Student: A tryptophan in a loop stands out at this site on the target, a bacterial YdhG-like domain-containing protein. How does the starting nanobody meet it?

Target sequence: MAKFESVEDYLNSLESPKHETLRAVIRAIETHFPEAEFKLAWNVPQVQIQGKYVFGMSAAKNHLSLAPWSEAVMAELAPRLAGYETTKGLIRIPVDWDVDQQLIADMISARMAELGI

Starting nanobody: DVQLVESGGGLVQPGGSLRLSCAASGFTDNSYFMGWFRQAPGKEREFIGAILWDSGFAYYAVSEKGRFTISRDNSKNTLYLQMNSLRPEDTAVYYCAADRGSSSSSGSLDDGYYWGQGTLVTVSS

The predicted pose of the binder on its target:
């Protein structure tokens, strides 16, 4: 089993359209949060702001997952998530998702507010 | 300095249950992940799951399918792994791990974690 050492390494392991979709997610985050840092940690690409984990993403065989690392954030945004399959703290998106930049920004902003940053 | 000490490993029959503990010390705040990994003989280290300490939110590798539960007790600074419906393929050394911190200035790009010593779990009929 190959271990990924970086977000770039993780992304380069993905087939189309997963690769392009996750890069678009990352680009949306960079646009809305220029201070965001990206790293591979705890088995997935992670987003940190001011040294705190605010968001994560991963790829599965037939979908992608996004996580604000907070059940409270998921509950707050539940009306916006009605069209998606969710678990306790993950939202599942299609492999070719038309990236909803505002949803991503809102999830991260809510998580930052929860952390007091 | 951060130290992690696992305990609770041992021999258990297939279908049995076991709870592992990881006593943690030396952390200065709660904004970090801790988690569990395992390494079976001749295999690479495998991620089991992680918990974000401040919220208590946990997530798991897909292969676990709800058999394992990660929890923590803030008052004891202890991480737990509850393992149910154990199978022989769960035999491994189980490791506790924690963030080394994003502000580390060591310059090392190792794995970025603190690791415990490991505790052996053997599932055998």
């Amino acid at each position: 089993m190959a271990k990924f050492e970086s977000v770039e390494d993780y992304l380069n392991s993905l087939e189309s359209p997963k690769h392009e979709t996750l890069r678009a997610v990352i680009r949306a985050i960079e646009t809305h949060f220029p201070e965001a840092e990206f790293k591979l940690a705890w088995n997935v690409p992670q987003v940190q702001i001011q040294g705190k984990y605010v968001f994560g993403m991963s790829a599965a065989k037939n979908h992608l997952s996004l996580a604000p690392w907070s059940e409270a954030v998921m509950a707050e945004l539940a009306p916006r998530l009605a069209g998606y399959e969710t678990t306790k703290g993950l939202i599942r998106i299609p492999v070719d998702w038309d990236v909803d930049q505002q949803l991503i920004a809102d999830m991260i902003s809510a998580r930052m507010a929860e952390l007091g940053i | 300095d951060v130290q992690l000490v696992e305990s609770g490993g041992g021999l258990v029959q297939p279908g049995g249950s076991l709870r592992l503990s990881c006593a943690a010390s030396g952390f200065t705040d709660n904004s970090y992940f801790m988690g569990w990994f395992r390494q079976a003989p001749g295999k690479e280290r495998e991620f089991i799951g992680a918990i974000l300490w401040d919220s208590g939110f946990a997530y798991y590798a897909v292969s676990e399918k709800g058999r394992f539960t990660i929890s923590r007790d803030n008052s004891k600074n202890t991480l737990y792994l509850q393992m149910n419906s154990l199978r022989p393929e769960d035999t491994a050394v189980y490791y506790c791990a924690a963030d080394r911190g994003s502000s580390s200035s060591s310059g090392s790009l190792d794995d970025g974690y603190y690791w415990g010593q490991g505790t052996l779990v053997t599932v055998s009929s």

Tutor: All structures and binding outcomes here are computed, not measured. With each chain numbered sequentially, that tryptophan is the target's Trp42. The binder surrounds it with Phe33, Phe37, Phe47, Ala50, Tyr59, Ala97, Asp99 and Tyr113. Nearby, the binder also touches the target's Tyr53 and Trp69, and binder Asp54 forms a salt bridge with target Arg111.

Student: The first design is S31N+S55T. Binder Ser31 in CDR1 hydrogen-bonds to target Lys52, while Ser55 in CDR2 only grazes target Trp69. What happens?

Tutor: Computed binding goes up, and this becomes the current lead. Asn31 rests against the target's Lys52 and Tyr53, and Thr55 against its Trp69 and Ser70. They hydrogen-bond to the backbones of Tyr53 and Trp69, respectively. Target Gln46 also gains contact with binder Phe33 and a hydrogen bond with binder Tyr59. The backbone bonds and added packing plausibly help, but neither replacement can be credited alone.

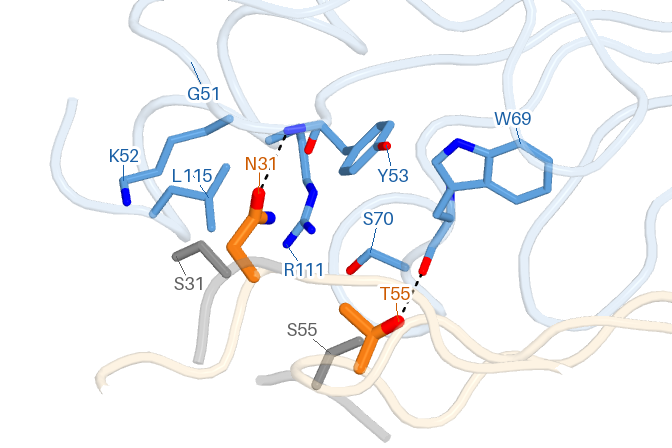
S31N+S55T is shown near target Lys52, Tyr53, Trp69 and Ser70, with old side chains gray, new ones orange and target residues blue. Here and below, any dashes link polar atoms that lie close in one sampled model; a bond that most other predictions lack is treated as absent in the text.

Student: What about A98F in CDR3, where the alanine just brushes target Trp42?

Tutor: It is predicted to be severely damaging. The phenylalanine makes hardly any contact either, and binder Tyr59 loses its bond to target Gln46. A bulky ring here may disturb the neighbouring binder residues that hold Trp42.

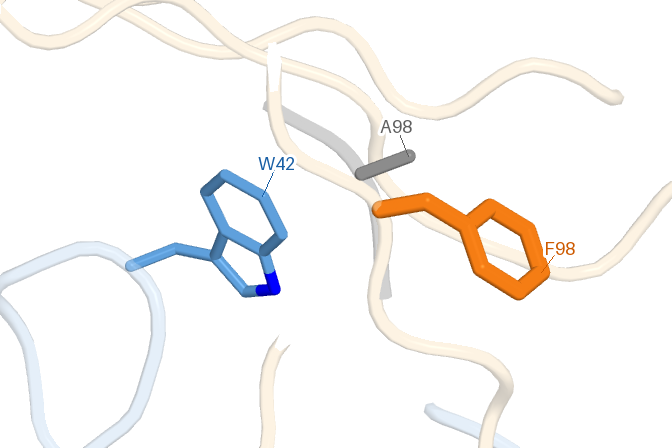
A98F is shown with target Trp42.

Student: Met34 in CDR1 also has only glancing contact with target Trp42. How does M34L fare?

Tutor: The modelled interface deteriorates, so methionine stays. Leucine is just as peripheral, and the same bond to target Gln46 disappears. Methionine may support CDR1 from within the nanobody, though the contacts don't establish that.

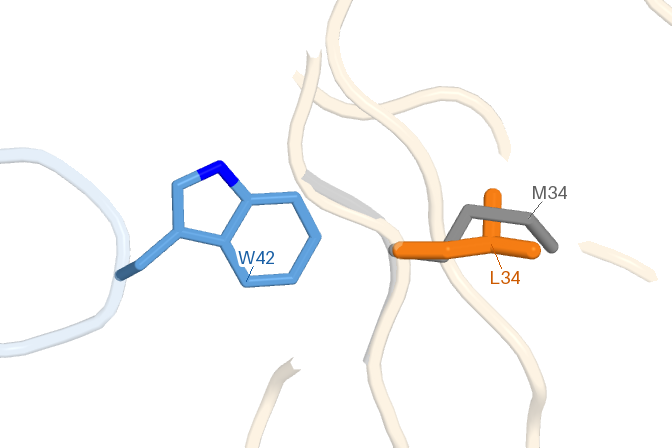
M34L is shown with target Trp42.

Student: Phe57 in CDR2 lies against the target's Trp69, Lys88, Gly89 and Leu90. What does F57I do?

Tutor: This design is expected to be a stronger binder and becomes the current lead, carrying S31N+S55T+F57I. Isoleucine keeps those contacts except Leu90, and a compact, branched side chain may fit these loops better. The bond from binder Tyr59 to target Gln46 goes here too, so its loss alone is a poor explanation for the earlier setbacks.

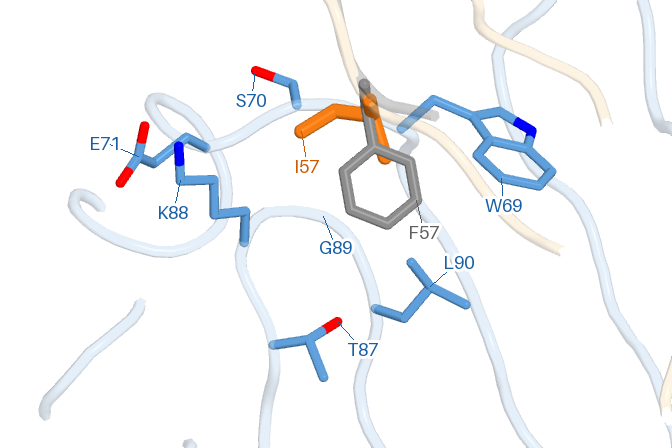
F57I is shown among target residues including Trp69, Lys88, Gly89 and Leu90.

Student: And L109Y? That CDR3 leucine has no consistent contact with the target.

Tutor: Computed binding is about the same, and the replacement isn't kept. Tyrosine finds no lasting partner either, probably because it lies away from the interface.

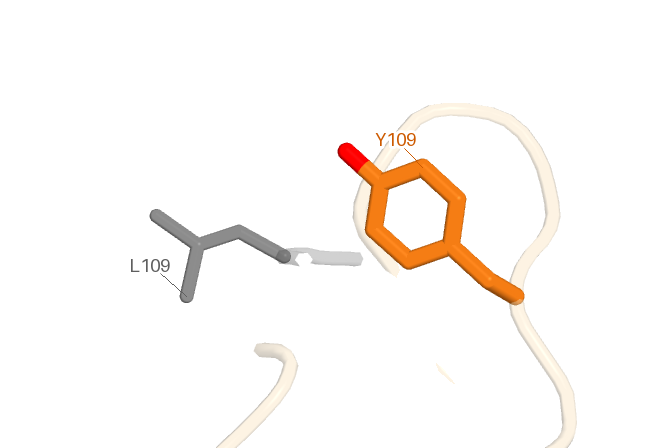
L109Y is shown with the old binder overlaid on the new pose and no target residue close enough to draw.

Student: Ala97 in CDR3 sits against target Trp42. What comes of A97Y?

Tutor: Computed binding goes down sharply. Tyrosine still touches Trp42, but binder Asp99 loses its hydrogen bond to that residue while gaining a salt bridge with target Lys39. The binder's Phe47 and Tyr59 also lose touch with target Asn43 and Val44, respectively. Alanine probably leaves room for the tryptophan that a large ring takes away.

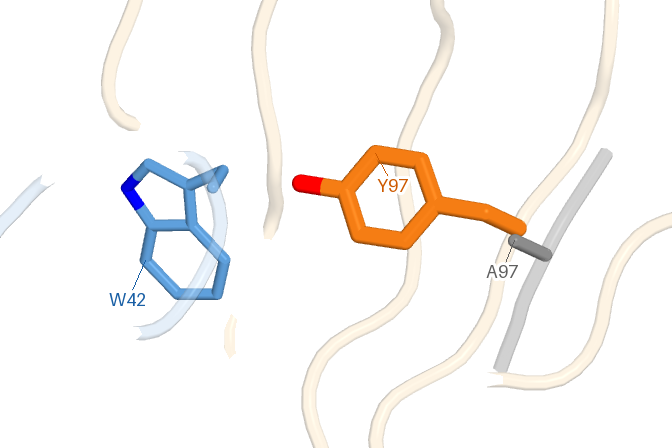
A97Y is shown with target Trp42.

Student: How about S102F, at a CDR3 serine that skims target Gly51?

Tutor: It is predicted to be tolerated, with no real gain, so the current lead stands. Phenylalanine has no stable target contact, which suggests that its hydrophobic surface goes unused. A new contact between binder Val62 and target Ala60 brings no evident benefit.

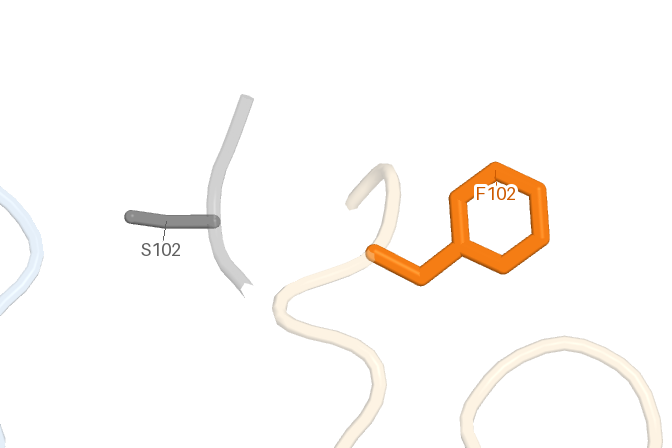
S102F is shown with the old binder overlaid on the new pose and no target residue within drawing range.

Student: Tyr32 in CDR1 makes marginal contact with target Tyr53. What is the effect of Y32H?

Tutor: The modelled interface is about as good as before, and tyrosine is retained. Histidine's contact is equally faint, so neither ring seems to contribute much directly.

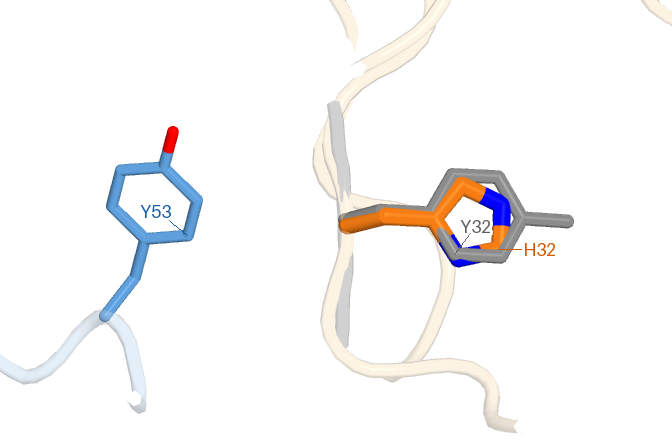
Y32H is shown with target Tyr53.

Student: Asp99 in CDR3 both touches and hydrogen-bonds to the target's Trp42 and Tyr53. What follows from D99W?

Tutor: A much weaker binder is expected. The new tryptophan touches target Ala41, Trp42 and Tyr53, but the hydrogen bonds vanish, the pose shifts, and binder Phe47 leaves target Asn43. A small carboxylate can accept hydrogen bonds from an indole NH and a tyrosine hydroxyl, and bulk apparently cannot substitute for that.

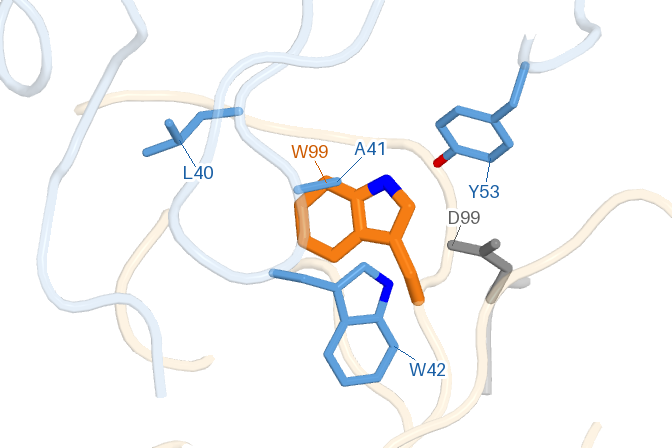
D99W is shown with target Leu40, Ala41, Trp42 and Tyr53.

Student: Phe33 in CDR1 contacts the target's Trp42, Gln46, Tyr53 and Trp69. How does F33L turn out?

Tutor: The modelled interface deteriorates greatly. Leucine keeps Trp42 and Tyr53 but misses Gln46 and Trp69. Hydrophobicity alone seems insufficient, since spanning this patch likely takes a broad, flat ring.

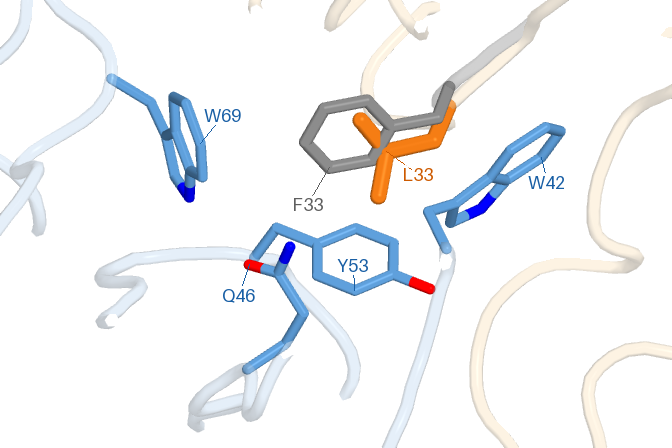
F33L is shown with target Trp42, Gln46, Tyr53 and Trp69.

Student: F33R+D99G replaces that same phenylalanine along with the aspartate that bonds to target Trp42 and Tyr53. What is predicted?

Tutor: Computed binding drops steeply. The binder cannot be placed reliably, so there are no new contacts to describe. Losing both the ring and the carboxylate plausibly undermines the site, but their effects can't be separated here.

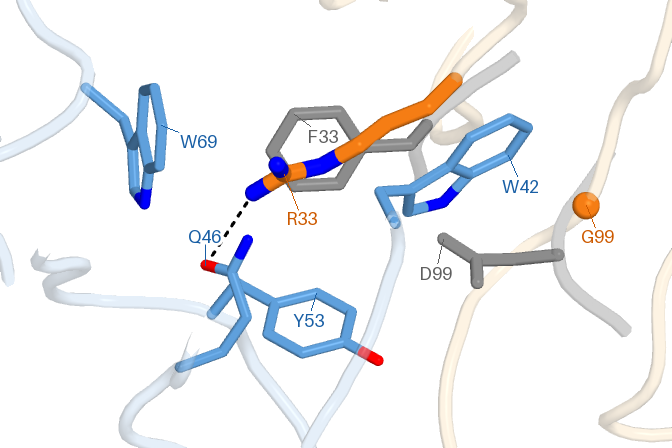
F33R+D99G is shown with target Trp42, Gln46, Tyr53 and Trp69.

Student: What about F33I+A98I? It changes the ring spanning that patch and the alanine at the fringe of target Trp42.

Tutor: The pair is predicted to be highly damaging. Binder Ile33 reaches target Trp42 and Tyr53 but not Gln46 or Trp69, and binder Ile98 scarcely meets Trp42. Binder Tyr59 regains its bond to Gln46 without rescuing the design. Lost packing is a likely factor, though this design alone can't apportion the cost.

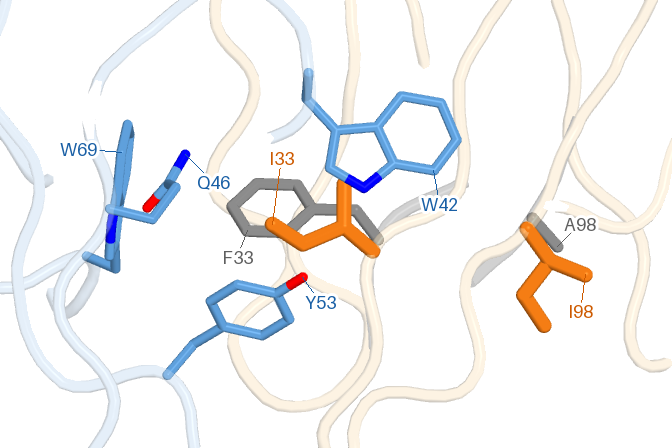
F33I+A98I is shown with target Trp42, Gln46, Tyr53 and Trp69.

Student: N31S+I57F restores two starting residues. Binder Asn31 touches target Lys52 and Tyr53, bonding to the latter's backbone, and binder Ile57 meets target Trp69, Lys88 and Gly89. How does it compare?

Tutor: It is expected to be a weaker binder than the current lead. Ser31 keeps only Lys52, Phe57 regains target Leu90, and binder Phe33 loses target Gln46. That fits the earlier preference for isoleucine. Losing the backbone bond may matter too, but position 31 isn't isolated.

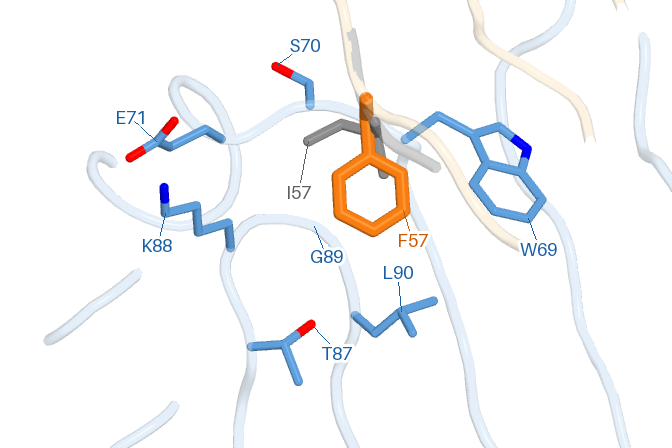
I57F is shown among target residues including Trp69, Lys88, Gly89 and Leu90.

Student: In N30D+L52M, CDR1's Asn30 has no persistent target contact, while CDR2's Leu52 leans on target Tyr53 and Trp69. What happens?

Tutor: Computed binding holds roughly level, and neither replacement is carried forward. Asp30 remains unengaged, Met52 touches the same aromatic residues, and binder Asn31 picks up target Leu115. Methionine probably supplies much the same nonpolar surface as leucine.

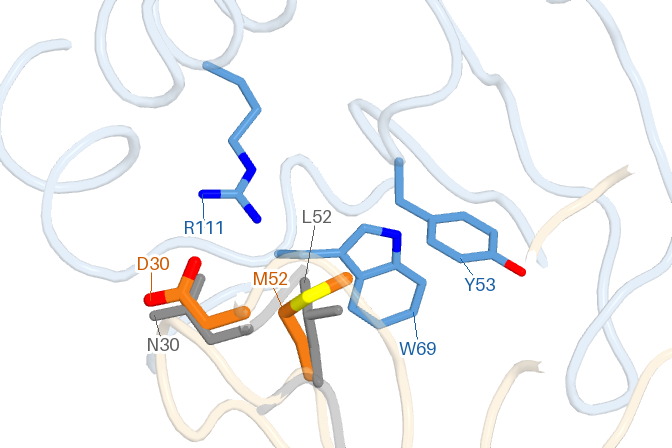
N30D+L52M is shown with target Tyr53, Trp69 and Arg111.

Student: What does F33I do alone, replacing the ring that touches target Trp42, Gln46, Tyr53 and Trp69?

Tutor: Computed binding goes down, so phenylalanine stays. Like leucine, isoleucine loses Gln46 and Trp69, presumably for lack of reach, although binder Ile57 gains target Ser70. The decline is smaller than with F33I+A98I, suggesting that A98I adds its own cost.

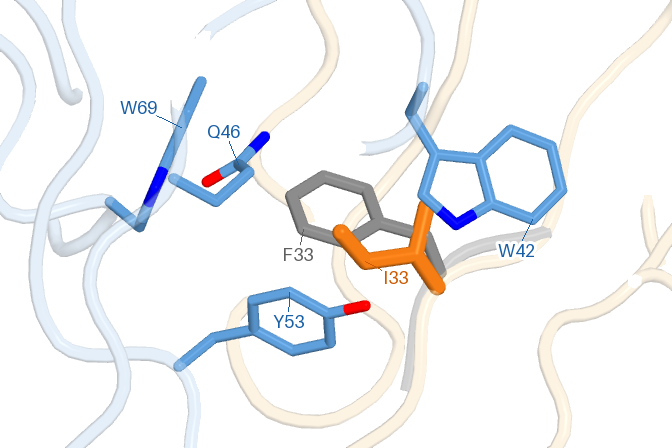
F33I is shown with target Trp42, Gln46, Tyr53 and Trp69.

Student: And I57V, at the isoleucine beside target Trp69, Lys88 and Gly89?

Tutor: That is predicted to be tolerated, leaving binding about unchanged and the current lead in place. Valine keeps the same partners, so isoleucine's extra carbon appears dispensable.

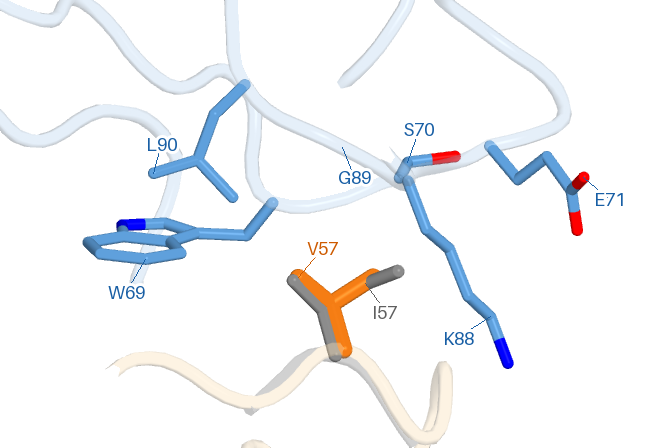
I57V is shown among target residues including Trp69, Lys88 and Gly89.

Student: Which design comes out best overall?

Tutor: S31N+S55T+F57I. Its interface is modelled with confidence, and it is expected to be a far stronger binder than the starting nanobody.

Its sequence is: DVQLVESGGGLVQPGGSLRLSCAASGFTDNNYFMGWFRQAPGKEREFIGAILWDTGIAYYAVSEKGRFTISRDNSKNTLYLQMNSLRPEDTAVYYCAADRGSSSSSGSLDDGYYWGQGTLVTVSS

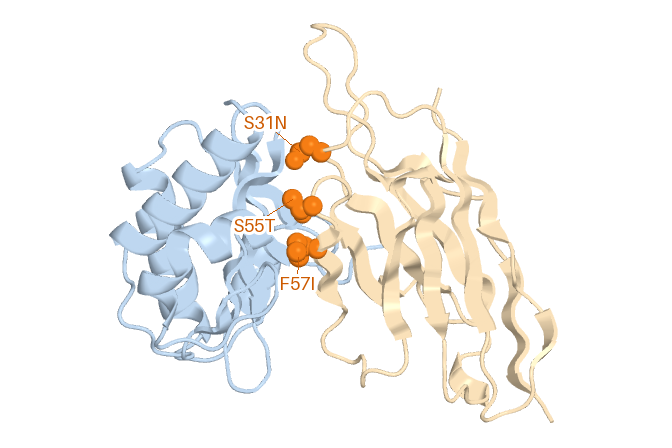
The whole final complex is shown with the target pale blue, the binder pale orange and the side chains changed by S31N+S55T+F57I as orange spheres.

Student: So what does this target want from a binder?

Tutor: The predictions favor an aromatic enclosure for target Trp42, built from the binder's Phe33, Phe37, Phe47, Tyr59 and Tyr113, with small Ala50 and Ala97 alongside. Binder Phe33 also reaches across to target Tyr53 and Trp69, while binder Asp99 supplies a compact hydrogen-bond partner for target Trp42 and Tyr53.

Around that core, they favor isoleucine or valine at binder position 57, and Asn31 with Thr55, judged as a pair, for bonds to the target's backbone. Leucine or methionine appears to suit binder position 52. Binder Asp54 keeps its salt bridge to target Arg111, though its importance is untested.

They argue against bulk at binder positions 97, 98 and 99, against giving up the ring at 33, and against leucine at 34. The replacements at 30, 32, 102 and 109, which hardly meet the target, offer no predicted gain.